Scientist: This site on a Streptomyces RidA family protein mixes nonpolar side chains with polar and acidic ones, across helices and loops. How does a minibinder cover the greasy parts without stranding polar groups away from water?

The target is: MADLTHITGQAPHLPGAVRAGDLIVTSGIVDPAIFQDVPPPSFRDQAQAALAQLLSFVTEAGGSADSVLRVEAYIGRAEDHSEWNEVYTAVWPVPGPARTTVVTSFAIPGIKIEMQAIAVRS

The starting binder is: NSKFSKNYREFYKKLLKILLKAFKGELNKEEFKEAVEELLEEAEEKGLDVSQVAKRMRKIVKKYQ

Modelled complex:
């Protein structure tokens, strides 16, 4: 079994990513502003900030946007799905990673999108 | 609060753009380093609290030099 490497994340109990051999998996990633005493950003701003964070964790773990295999996203409102597609496809042109997007309620107020990825070292 | 939020949003938009350019091969290692350093200097000048992301990006830049 490969040893685990933990990439420091947004909270002590939420590593940015965990790597085992070539496999990289991230925690659920949100816009860091959610953890600050500021008004929650718009959906687009949260999606862009969360993506920047997600990719920085994948990169520190040894991957890249090209080596992301799967993206799972949770959005608070179905109405934001088209905007999520715009932000997503700016990062990953077709065909892109394997993908799931689900509408859900969040435990923490202010979250409009949360995402996670499975990637490989590149 | 609105100026802080605007500067914070601009920081992450720029970071995402830099990462995407690097991914597409549009930045070599020195250009990537310079783009990251300029972004982090701008954030410091604006008083943004992005220390955790800044540490990560400096680590990434150093690792691939």
């Amino acid at each position: 079994m490969a040893d685990l490497t933990h990439i420091t994340g947004q909270a002590p109990h939420l590593p940015g990513a965990v790597r085992a051999g070539d496999l990289i998996v991230t925690s659920g990633i949100v816009d860091p502003a959610i953890f600050q005493d500021v008004p929650p950003p718009s959906f687009r701003d949260q999606a862009q900030a969360a993506l920047a964070q997600l990719l920085s964790f994948v990169t520190e773990a040894g991957g890249s946007a090209d080596s992301v295999l799967r993206v799972e996203a949770y959005i608070g409102r179905a109405e934001d799905h088209s905007e999520w597609n715009e932000v997503y496809t700016a990062v990953w042109p077709v065909p892109g990673p394997a993908r799931t997007t689900v509408v859900t309620s969040f435990a923490i107020p202010g979250i409009k999108i949360e995402m996670q990825a499975i990637a490989v070292r590149s | 609060n609105s100026k802080f939020s605007k500067n914070y949003r601009e920081f992450y938009k720029k970071l995402l753009k830099i990462l995407l350019k690097a991914f597409k091969g549009e930045l070599n290692k020195e250009e990537f380093k310079e783009a990251v350093e300029e972004l982090l200097e701008e954030a410091e000048e604006k008083g943004l609290d992005v220390s955790q992301v800044a540490k990560r990006m400096r680590k990434i830049v150093k690792k691939y030099q």

Colleague: We can compare candidates with the working design, meaning the best one so far. All structures and binding effects here come from computer models, not measurements.

Scientist: Does L15G with R56Y impair binding?

Colleague: Yes, severely in the prediction, and no reliable binding arrangement emerges. Glycine removes Leu15's contact with target Ala52, while tyrosine cannot reproduce Arg56's salt bridge to target Glu60. Either loss could be responsible.

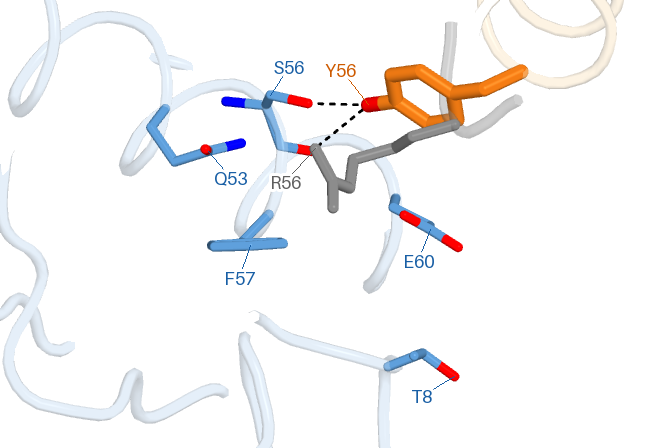
R56Y near target Gln53, Ser56, Phe57 and Glu60, with the old side chain gray, the new one orange and target residues blue. Only one of the repeated predictions is pictured each time, with dashes for its possible hydrogen bonds; the text follows the consensus of the predictions, so the two can differ.

Scientist: Good or bad for binding: F23D with V53E?

Colleague: Good, as modelled, so both enter the working design. Phe23 rests against target Ala65; Asp23 keeps that contact and adds hydrogen bonds to target Ser64 and the Asp66 backbone, despite the neighboring negative charge. Binder position 53 only grazes the target either way. Elsewhere, Arg56 trades hydrogen bonds with target Gln53 and Ser56 for one with the Thr8 backbone. Neither substitution can take sole credit.

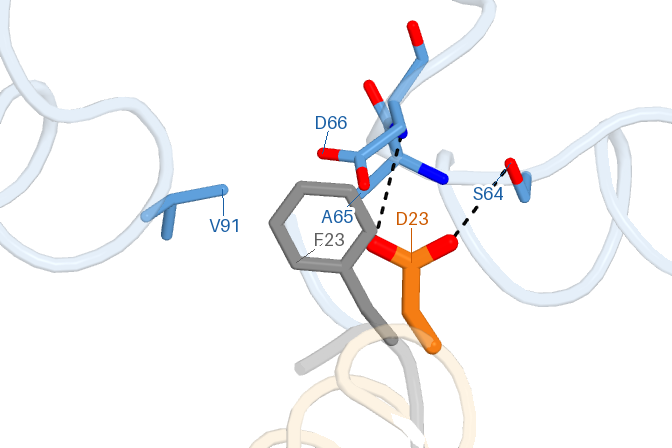
F23D beside target Ser64, Ala65 and Asp66.

Scientist: If we swap in R56K, does the binder hold on any differently?

Colleague: Yes, it is predicted to lose hold badly, with no dependable placement. Besides pairing with target Glu60 and bonding to Thr8, Arg56 lies against target Ser56 and Phe57. Lysine keeps the charge, so arginine's broad, hydrogen-bonding guanidinium group probably matters.

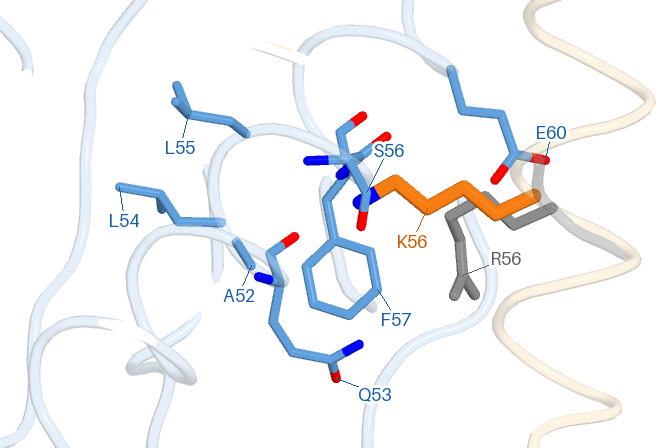
R56K overlaid on the earlier pose, near target Ser56, Phe57 and Glu60.

Scientist: Does D23E impair binding?

Colleague: Yes, predicted binding is weaker. Glu23 bonds to the backbone of target Ala65 and Asp66 but loses Asp23's hydrogen bond to target Ser64. The shorter acid seems to fit this loop better.

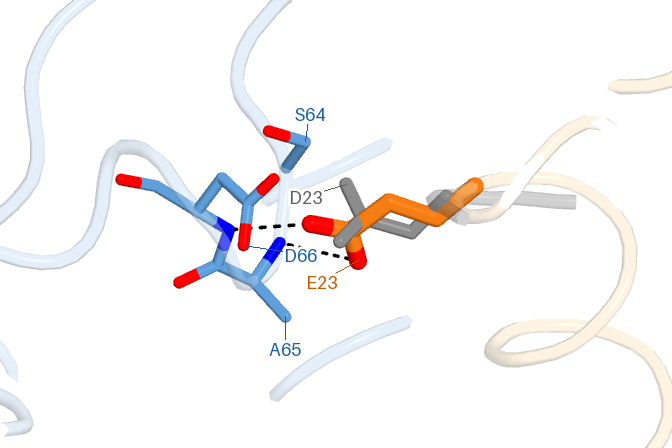
D23E beside target Ser64, Ala65 and Asp66.

Scientist: Good or bad for binding: Y8D?

Colleague: Very bad, by the prediction. In the working design Tyr8 only brushes target Gln36, and so does Asp8, so the contacts don't explain it. A negative charge may be unwelcome here.

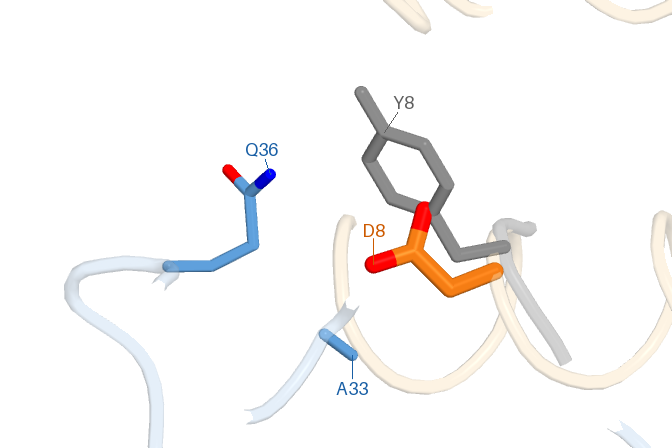
Y8D near target Ala33 and Gln36.

Scientist: With Y12L and I60N swapped in, does the hold change?

Colleague: Yes, the computed hold is far poorer, and the binder's position becomes uncertain. Tyr12 spans target Pro32, Ala49, Ala52 and Gln53, while Ile60 meets target Ser56, Thr59 and Glu60. Shrinking one and making the other polar could undermine packing from both the first and third binder helices.

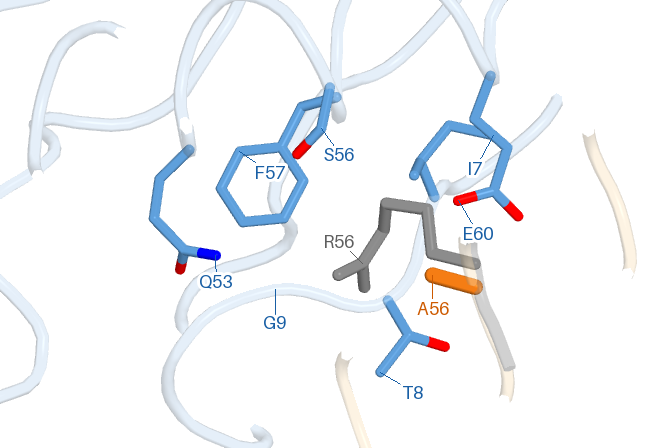
R56A overlaid on the earlier pose, near target Thr8, Ser56, Phe57 and Glu60.

Scientist: Before that pair comes the candidate with L20D and R56A. Does it impair binding?

Colleague: Yes, greatly in the model, leaving no credible bound structure. Asp20 puts a charge where Leu20 touches the target's nonpolar Val91, and alanine removes nearly all of the Arg56 side chain. Their effects cannot be separated, and neither this pair nor Y12L with I60N is kept.

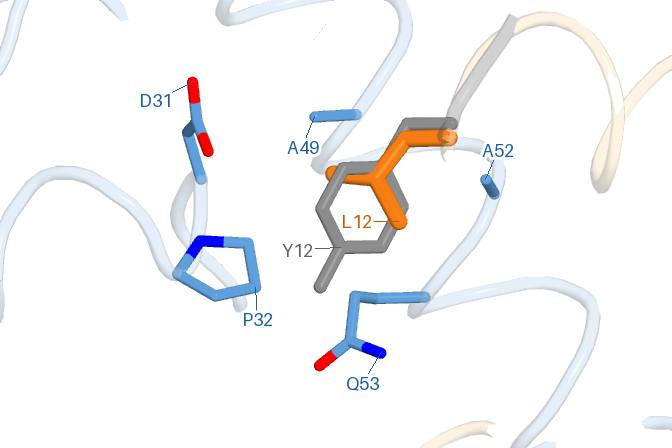
Y12L overlaid on the earlier pose, near target Pro32, Ala49, Ala52 and Gln53.

Scientist: Good or bad for binding: Y8S with K62A?

Colleague: Good, the prediction says, and both are carried forward. Ser8 skims target Ala33 where Tyr8 skims Gln36, and binder position 62 has no lasting target contact before or after. The contacts leave the gain unexplained, but position 8 evidently can do without its ring.

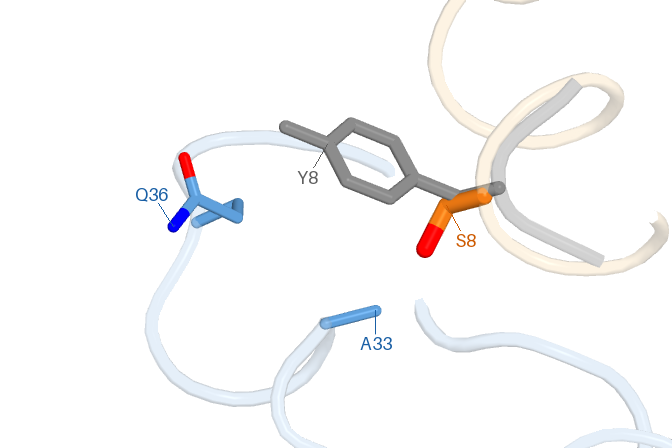
Y8S near target Ala33 and Gln36.

Scientist: If we swap in S5L, does the binder hold on differently?

Colleague: Yes, it is expected to hold on better, and Leu5 joins the working design. Ser5 hardly reaches target Val38 and Pro39, whereas leucine settles against both and against Pro41. Covering this nonpolar loop with a hydrocarbon side chain is the likely benefit.

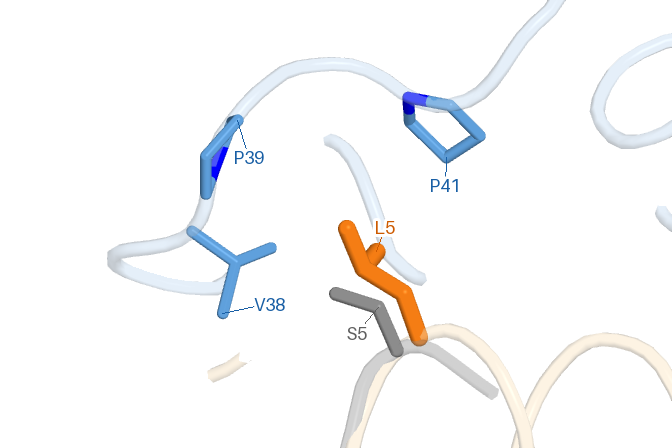
S5L beside target Val38, Pro39 and Pro41.

Scientist: Does L16Y impair binding?

Colleague: Yes, modelled binding falls sharply, with no trustworthy pose. Leu16 nestles against target Leu51, Ala52 and Val91. Tyrosine is probably too bulky for that spot, or its hydroxyl too polar.

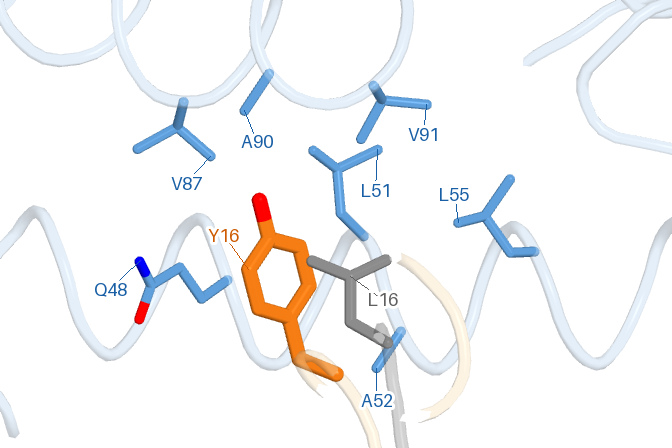
L16Y among target Leu51, Ala52, Leu55 and Val91.

Scientist: Good or bad for binding: F4L?

Colleague: Bad, as predicted. Phe4 leans on target Gln36 and Val38, but Leu4 finds no stable contact. Binder Leu5 also loses target Pro39, and Ile60 loses target Ser56. The ring may help seat the binder as a whole.

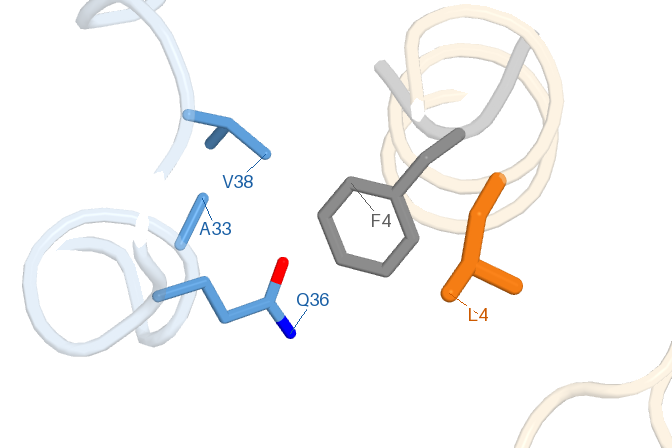
F4L near target Ala33, Gln36 and Val38.

Scientist: Does swapping in K59L change the hold?

Colleague: Yes, the predicted hold loosens. Lys59 forms a salt bridge with target Glu60, which leucine scarcely touches. Losing that charge pair is the probable cost.

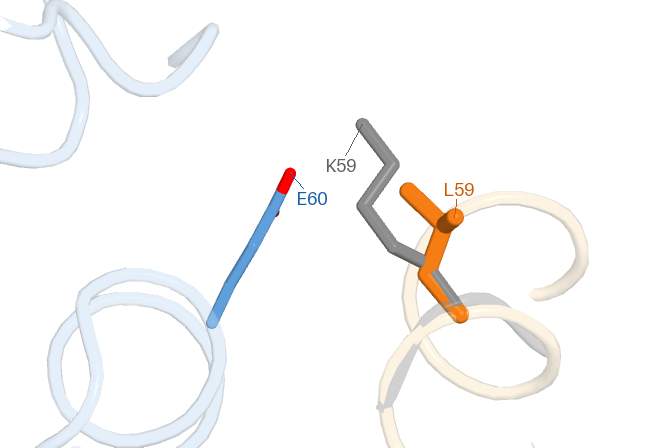
K59L beside target Glu60.

Scientist: Does F4W with K63E impair binding?

Colleague: Yes, computed binding is far worse, and the binder sits differently. Trp4 loses Phe4's contacts with target Gln36 and Val38, while Glu63 loses Lys63's faint contact with target Glu60. An oversized ring, repulsion between acids, or both could be at work.

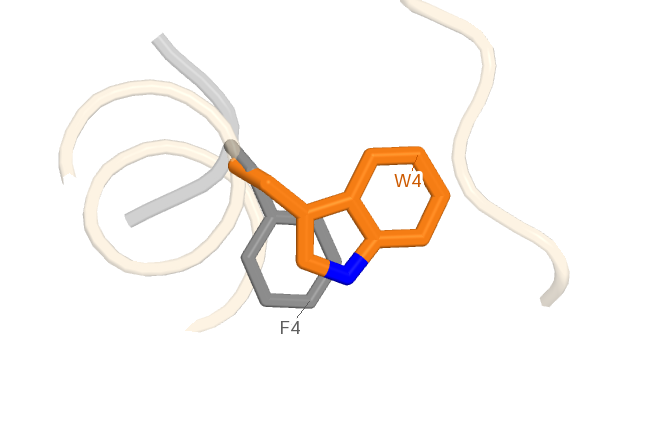
F4W with the old binder overlaid on the new pose, and no target residue close enough to draw.

Scientist: Good or bad for binding: D23F with E53V?

Colleague: Very bad in the model, with no convincing placement. At this stage Asp23 rests on target Ala65, and Glu53 only grazes target Gln53. Those sparse contacts don't explain so large a drop, but the result agrees with the earlier gain from the opposite substitutions.

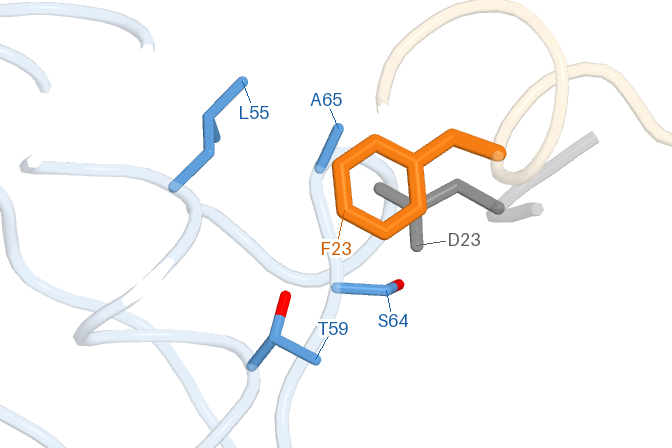
D23F near target Leu55, Thr59, Ser64 and Ala65.

Scientist: If we swap in Y12T and K63A, is the hold any different?

Colleague: Yes, it is predicted to be much weaker, and the bound structure is uncertain. Threonine is unlikely to cover Tyr12's patch around target Pro32 and Ala52. Since Lys63 only brushes target Glu60, the lost ring is the likelier cause, though it is never changed alone.

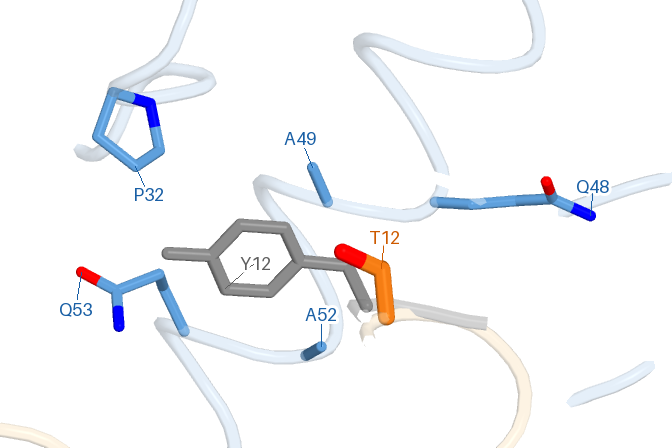
Y12T near target Pro32, Ala49, Ala52 and Gln53.

Scientist: Does E53Q impair binding?

Colleague: No, predicted binding is about the same, and Glu53 stays. Where glutamate hardly meets the target, glutamine hydrogen-bonds to target Gln53 and Ser56. Binder Phe4 gains contact with target Ala33, while Lys59 loses packing against target Glu60. Extra hydrogen bonds need not bring a net gain, perhaps because they replace bonds to water.

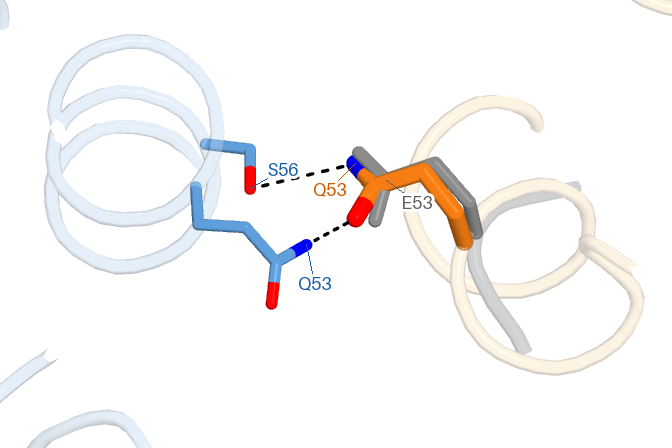
E53Q beside target Gln53 and Ser56.

Scientist: Which design comes out best overall?

Colleague: The one carrying S5L, Y8S, F23D, V53E and K62A. Its predicted binding is far better than the starting binder's, and its interface is modelled with confidence.

Its sequence is: NSKFLKNSREFYKKLLKILLKADKGELNKEEFKEAVEELLEEAEEKGLDVSQEAKRMRKIVAKYQ

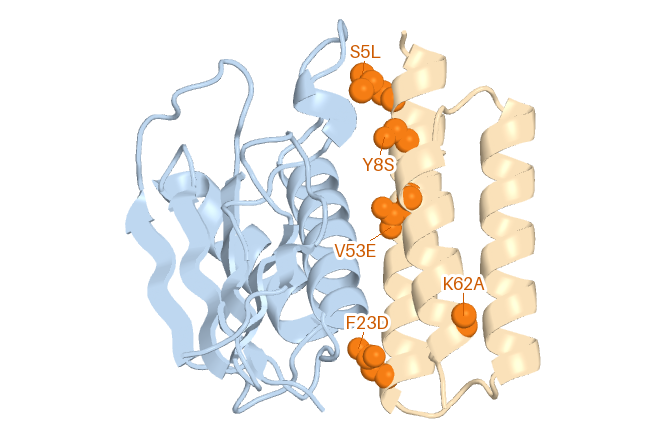
The final complex, with the target pale blue, the binder pale orange and side chains that differ from the start as orange spheres.

Scientist: So what does this target want from a binder?

Colleague: The predictions favor a largely nonpolar face on the binder's first helix, with closely matched sizes. Phe4 and Leu5 cover the target loop around Val38, Tyr12 spans target Pro32 and Ala52, and leucines 15, 16, 19 and 20 line the patch formed by target Leu51, Ala52, Leu55 and Val91. At binder position 23 they favor a short acid beside target Ala65, though its advantage over phenylalanine is seen only together with Glu53.

On the third helix, they favor Arg56 and Lys59 pairing with target Glu60, and Ile60 packed alongside. They disfavor lysine at binder position 56, leucine at 4 or 59, tyrosine at 16, aspartate at 8 and glutamate at 23. Shrinking or adding polarity at 12, 15, 20 and 60 also looks risky, although that evidence comes only from paired substitutions.